The target is a PemK-like, MazF-like toxin of a type II toxin-antitoxin system from Lachnospiraceae.

Target sequence: MVSQGEIIKVEGIKNHLLVVSRDIINENEVCIVIPLSNNFSESVTHIKNSFSKDLLITEQLRYIDLNTRFYKKLGTLPLNEMQNIIDVIQGLFDIL

Starting nanobody binder, numbered sequentially along the chain: QVQLQESGGGSVQAGGSLRLSCVASGSIFSAIDMDWYRQAPGKQRELVAGIRTRGRAAYGDFVKGRFTISRDNAKNTVYLQMDSLKPEDTAVYYCAATAKRADGRYTEYWGHGTQVTVSS

A model of the two together, with the target as the first chain:
Amino acid sequence: MVSQGEIIKVEGIKNHLLVVSRDIINENEVCIVIPLSNNFSESVTHIKNSFSKDLLITEQLRYIDLNTRFYKKLGTLPLNEMQNIIDVIQGLFDIL
Amino acid sequence: QVQLQESGGGSVQAGGSLRLSCVASGSIFSAIDMDWYRQAPGKQRELVAGIRTRGRAAYGDFVKGRFTISRDNAKNTVYLQMDSLKPEDTAVYYCAATAKRADGRYTEYWGHGTQVTVSS
């Protein structure tokens, strides 16, 4: 099982991925992730993290079913970073 | 800390079978993801099979249908059943475990390896 805030590598996916879904979802071996990427400039939605020099691309949300896919856990972000990341993601859906 | 010990390697003729075992020492075996890798001389180490804490398995493309990974949490042991062995399966087979460090990073622990030799 993966947990919210974990950085993972999934076979067949180039980028490292941050798990942003809550563990109530993740316990079924599924998750929602955002990629770490070096293909973008820093912005309000392309943000730094403590795991690597690559940026979190918060708008590139992706559902992944891990039940038949090989993956490795690489690290976990601190809670204060996760709170900021989730705030940015929530802002993508603000009604203004 | 996690320590891993492989066993069950050896020599077999093509078409034969072997069962590898990996015994883990550690306080939380049921919370550890376990994998088998292999490395032939002059080649990079490659994933053979992985098994997650809830028993779900995944395999490298070359292995599908011939090998089966399983775990026995009561014995702190992961098995690799290898059937229909081919000479190209000749390699050192390594057990690996992924565990979380205090700094929030994950690290891999490796066994010493067990030699599998398949002769034609």

All structures and binding outcomes here are computed predictions, and none has been measured.

## Trial 1: Y106N

The predicted effect of Y106N on binding is unfavorable. In CDR3 of the binder, Y106 hydrogen-bonds to target E6, lies against K73, L74 and G75, and pairs its backbone with that of L74. The variant has no reliable modeled pose, so the starting design remains the baseline. Asparagine probably lacks the reach and surface of the tyrosine ring.

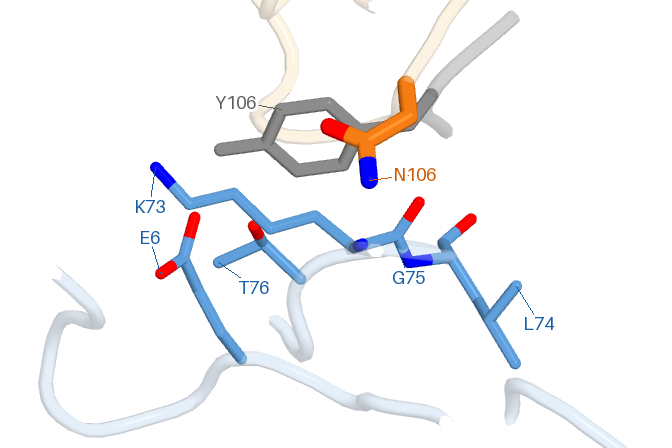
Y106N is overlaid on the earlier pose near E6 and K73 to T76, with the old side chain gray, the new one orange and target residues blue. Only one of the repeated predictions is pictured each time, with dashes for its possible hydrogen bonds; the text counts only contacts that most of the models share.

## Trial 2: K100R

Set against the baseline, the K100R variant is predicted to bind less well. Binder K100, in CDR3, only grazes target T76. Arginine keeps the positive charge, yet the complex cannot be modeled with confidence. So marginal a contact does not explain the loss.

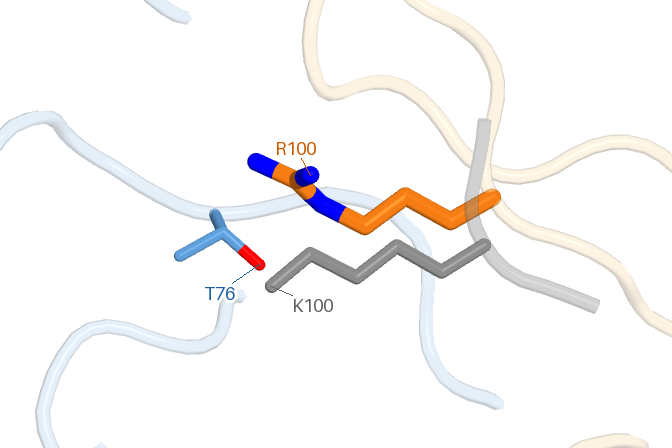
K100R is shown beside target T76.

## Trial 3: R105G

If R105G is made, predicted binding goes down. Binder R105, in CDR3, rests on target F51 and hydrogen-bonds to its backbone. Glycine has no side chain to offer and may also loosen the loop, either of which could account for the variant's uncertain placement.

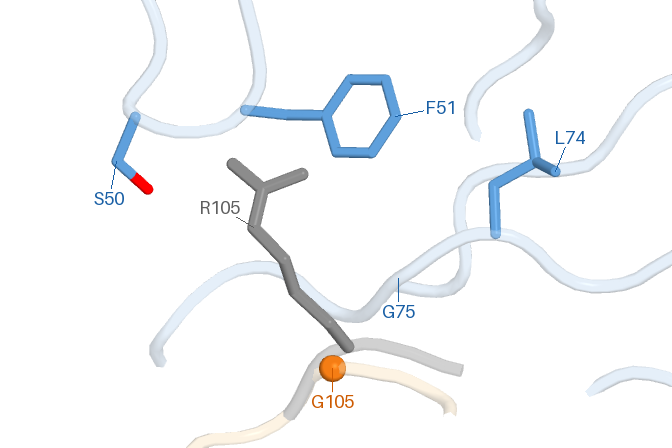
R105G is shown with target S50, F51, L74 and G75.

## Trial 4: T98I

The call for T98I is that predicted binding is down. Binder T98, in CDR3, forms a hydrogen bond with target K72. Isoleucine is similarly branched but has no hydroxyl, and no dependable pose emerges. This suggests that the site needs a polar side chain.

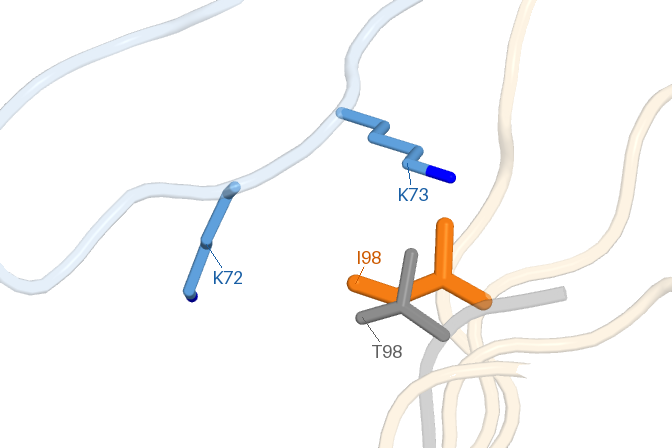
T98I is shown with target K72 and K73.

## Trial 5: A58F

The predicted effect of A58F on binding is strongly favorable. Binder A58, in CDR2, contacts only target F70, whereas F58 packs against R69, F70 and Y71. The ring appears to fill space that a methyl group leaves open, bringing a flat nonpolar surface to a partly aromatic patch. A58F enters the baseline.

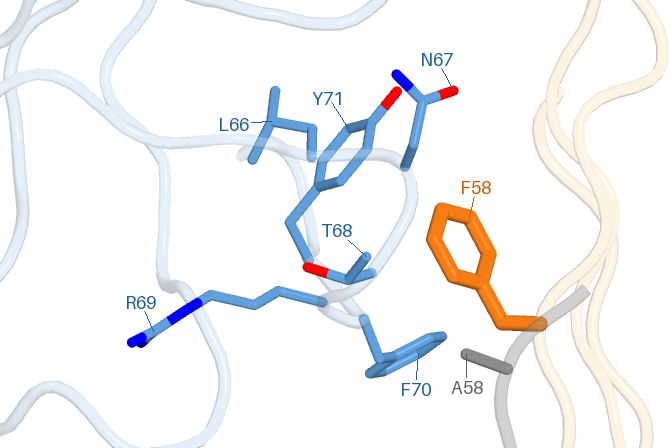
A58F is shown with target L66 to Y71.

## Trial 6: Y106N

Compared with the baseline that now carries F58, the Y106N variant has far inferior predicted binding. Here binder Y106 both packs against and hydrogen-bonds to target E6, while keeping its contacts along K73 to G75. Asparagine again leaves the pose unresolved, so the improved CDR2 packing does not seem to make this tyrosine dispensable.

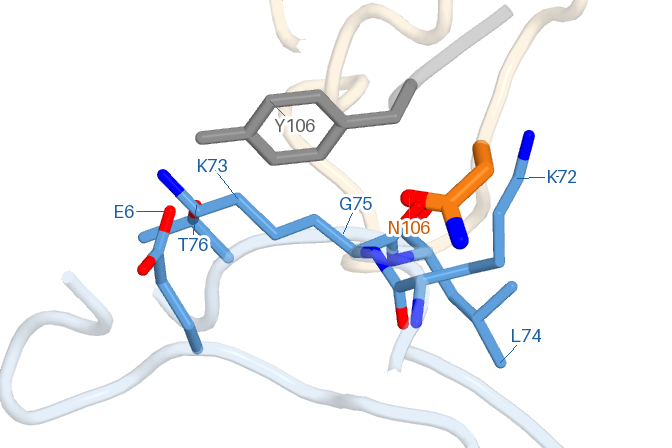
Y106N is overlaid on the earlier pose near target E6 and K72 to T76.

## Trial 7: Y106A

With Y106A, predicted binding falls sharply, and no trustworthy pose is obtained. Binder A106 could in principle still pair its backbone with target L74, but it lacks the ring that covers K73 to G75 and the hydroxyl suited to E6. Backbone pairing alone is probably insufficient.

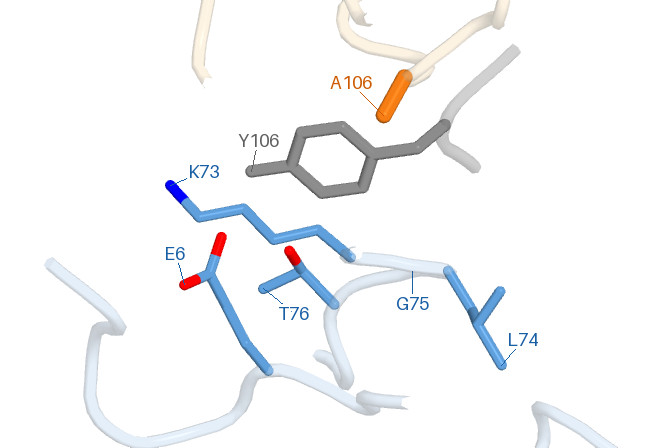
Y106A is overlaid on the earlier pose near target E6 and K73 to T76.

## Trial 8: E108Q

For E108Q, the prediction is much weaker binding. Binder E108, in CDR3, packs against target K72 and forms a salt bridge with it. Glutamine has almost the same shape but is neutral, and the variant cannot be placed reliably. The negative charge is therefore likely to be what matters.

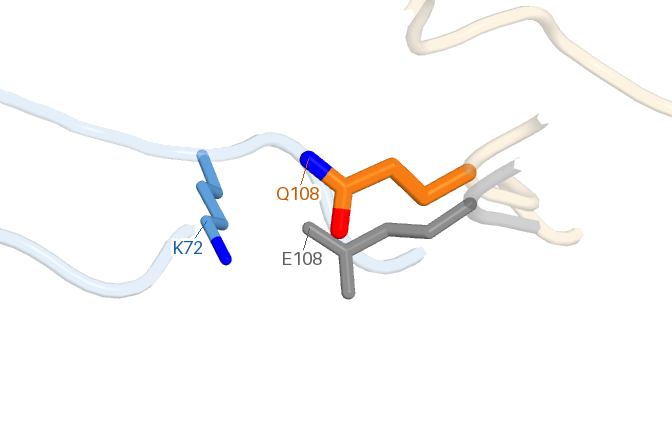
E108Q is shown beside target K72.

## Trial 9: T98N

T98N has a favorable effect on predicted binding. Binder T98 hydrogen-bonds to target K72, whereas N98 bonds to the backbone of K73. Elsewhere in the binder, framework Y37 gains a hydrogen bond to K72, and D35 in CDR1 loses its salt bridge to that lysine. The amide seems well suited to the target backbone, although the benefit may come from the rearrangement as a whole. T98N joins A58F in the baseline.

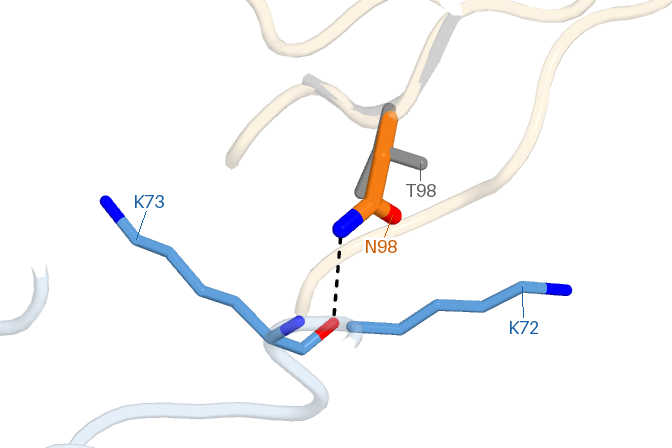
T98N is shown with target K72 and K73.

## Trial 10: F58Y

Relative to the baseline, the F58Y variant is predicted to be an inferior binder. Y58 gains a hydrogen bond to target E11 and still packs against R69 and F70, but it loses the contact F58 makes with Y71. Accommodating the hydroxyl may shift the ring, at a cost the new bond does not repay.

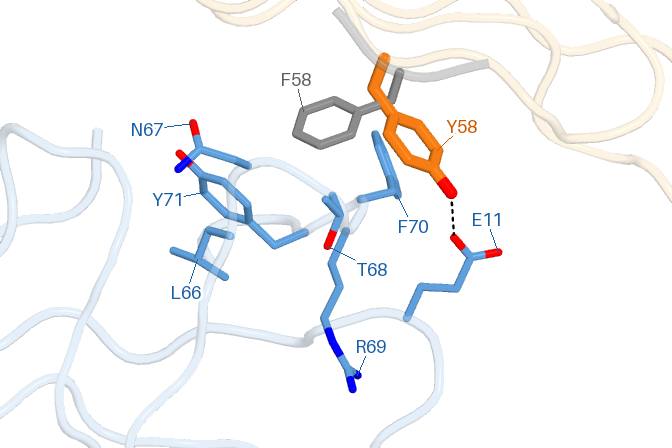
F58Y is shown with target E11 and L66 to Y71.

## Trial 11: Y106W

If Y106W is introduced, expected binding drops steeply, and the modeled pose becomes unreliable. Tryptophan keeps binder position 106 aromatic but is bulkier and lacks the hydroxyl suited to target E6. Together with the asparagine and alanine results, this points to a need for tyrosine's particular shape and polar tip.

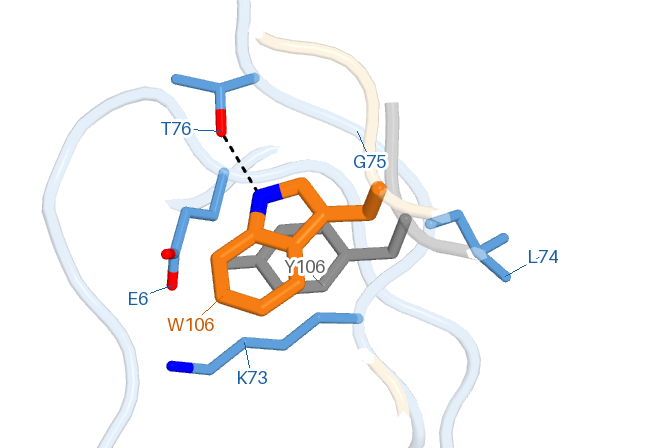
Y106W is shown with target E6 and K73 to T76.

## Trial 12: F58N

The call for F58N is a large fall in predicted binding. Binder F58 spans target R69 to Y71, whereas N58 merely brushes F70. A small polar amide apparently cannot substitute for the ring's broad packing surface.

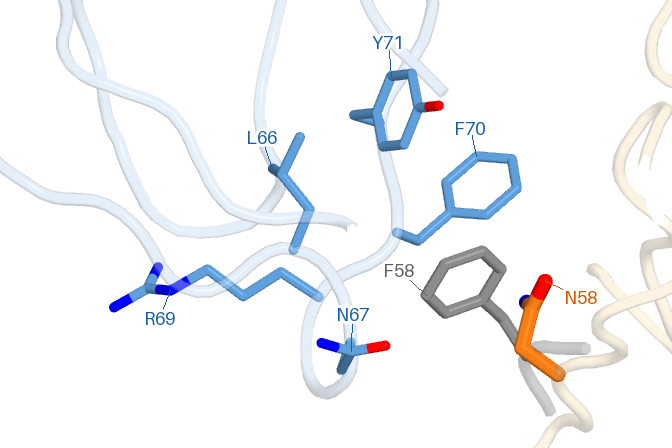
F58N is shown with target L66, N67 and R69 to Y71.

## Trial 13: N98I

The effect of N98I on predicted binding is strongly unfavorable. Isoleucine cannot reproduce the side-chain hydrogen bond from binder N98 to the backbone of target K73, and the variant has no convincing pose. Isoleucine has now fared worse than both threonine and asparagine, consistent with a need for polarity here.

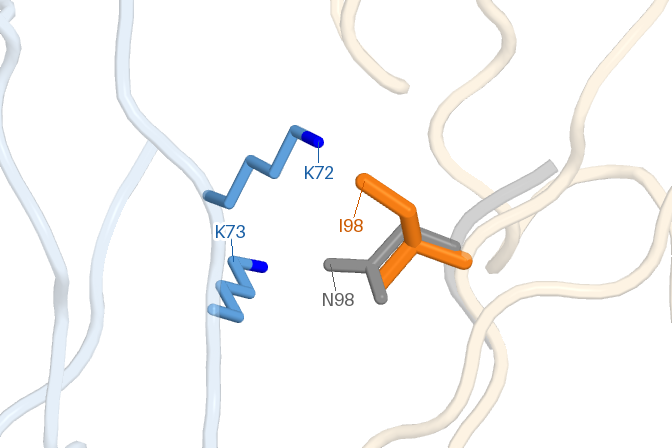
N98I is shown with target K72 and K73.

## Trial 14: N98P

Against the baseline, the N98P variant is predicted to bind far less well, and its position on the target is uncertain. Proline removes the binder amide that bonds to the backbone of target K73. It also constrains the main chain, which may distort the base of CDR3.

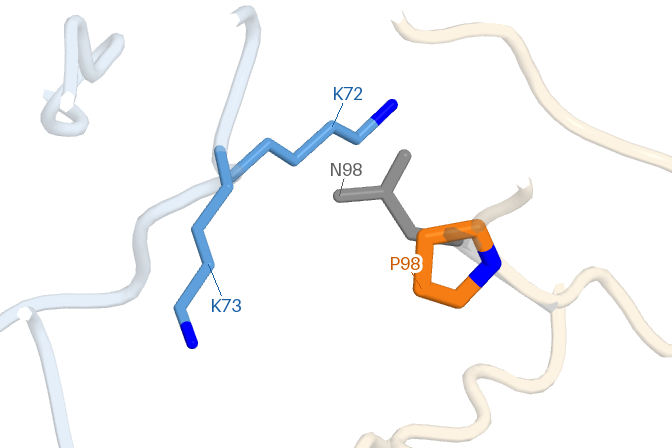
N98P is overlaid on the earlier pose near target K72 and K73.

## Trial 15: F58A

If F58A restores the original alanine, modeled binding goes down markedly. Binder A58 retains contact with target F70 but not with R69 or Y71. Also in CDR2, R52 loses its hydrogen bond to the Y71 backbone, while R56 gains packing against target E29. The reversal supports the value of the ring, which may also help position neighboring binder residues.

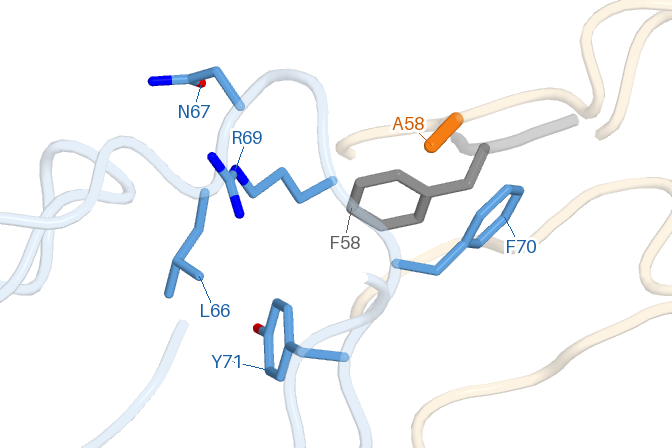
F58A is shown with target L66, N67 and R69 to Y71.

## Trial 16: E108F

For E108F, predicted binding is far down. Phenylalanine cannot form the salt bridge that binder E108 makes with target K72, and no reliable pose is found. As with glutamine, loss of the charge is the likely cause, and added nonpolar surface does not appear to compensate.

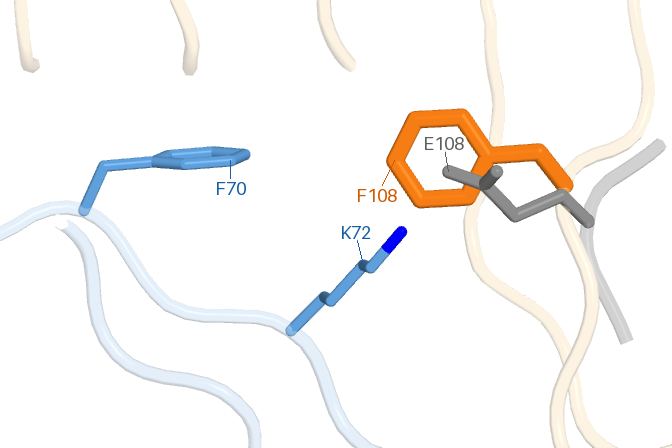
E108F is shown with target F70 and K72.

## Trial 17: R56K

The predicted effect of R56K on binding is favorable. Binder R56, in CDR2, packs against target N67. K56 keeps that contact and adds a hydrogen bond to the N67 backbone. With the charge unchanged, the gain plausibly comes from a slimmer side chain that places its amine more easily. R56K is carried forward with A58F and T98N.

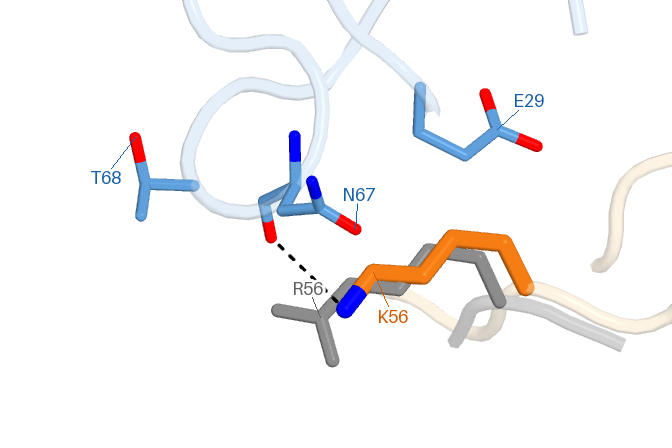
R56K is shown with target E29, N67 and T68.

## Trial 18: R54G

Set against the baseline, the R54G variant has much poorer predicted binding. Binder R54, in CDR2, packs against target M1, whereas G54 makes no persistent contact with the target. The penalty seems large for that packing alone. Added loop flexibility may contribute, as may the loss of positive charge near target E27 and E29.

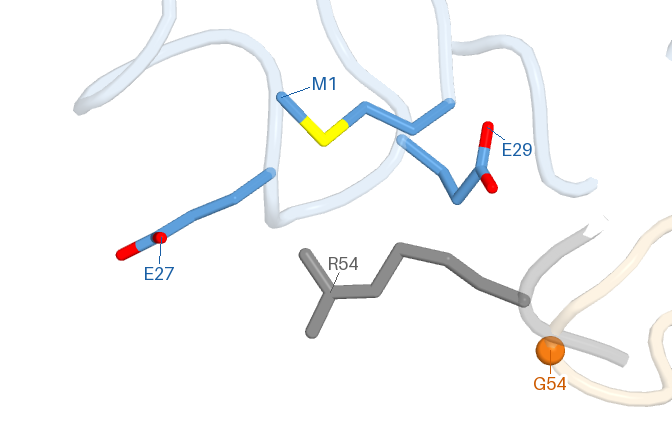
R54G is shown with target M1, E27 and E29.

## Trial 19: K100R

If K100R is made in the present baseline, predicted binding goes down substantially. Binder R100 now packs against target T76, which K100 hardly reaches, but binder R52 loses its packing against target F70. These changes do not clearly explain so large a drop. Arginine is disfavored in both backgrounds tested, and lysine is retained.

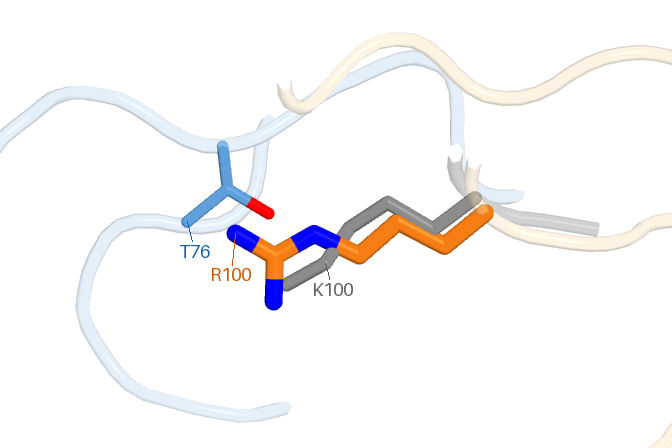
K100R is shown next to target T76.

## Final design and target preferences

The best design is R56K+A58F+T98N. It has a confidently modeled interface and is predicted to bind far better than the starting nanobody.

Final sequence: QVQLQESGGGSVQAGGSLRLSCVASGSIFSAIDMDWYRQAPGKQRELVAGIRTRGKAFYGDFVKGRFTISRDNAKNTVYLQMDSLKPEDTAVYYCAANAKRADGRYTEYWGHGTQVTVSS

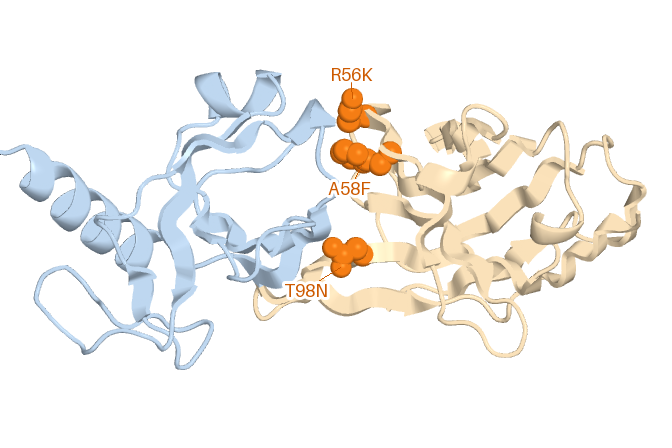
The whole final complex is shown with the target pale blue, the binder pale orange and the side chains that differ from the start as orange spheres.

The predictions favor a binder that follows the target from N67 to T76, pairing CDR2 packing with polar contacts from CDR3. At binder position 58 they favor phenylalanine against target R69 to Y71, with tyrosine poorer and alanine or asparagine much poorer. Lysine at 56 suits the target N67 backbone. In CDR3 they favor an asparagine amide at 98 for the K73 backbone, a negative charge at 108 for K72, and tyrosine at 106 to cover K73 to G75 and reach E6.

The arginines at binder positions 54 and 105, which meet target M1 and F51 respectively, are best kept, although only glycine is compared with them. Binder D35, Y37, L47, R52 and G104 also contact the target, but their preferences are untested. The predictions argue against isoleucine or proline at 98, neutral residues at 108, smaller or bulkier substitutes for Y106, and arginine at 100. An added contact, as with Y58 or R100, is no guarantee of better predicted binding when existing packing is lost.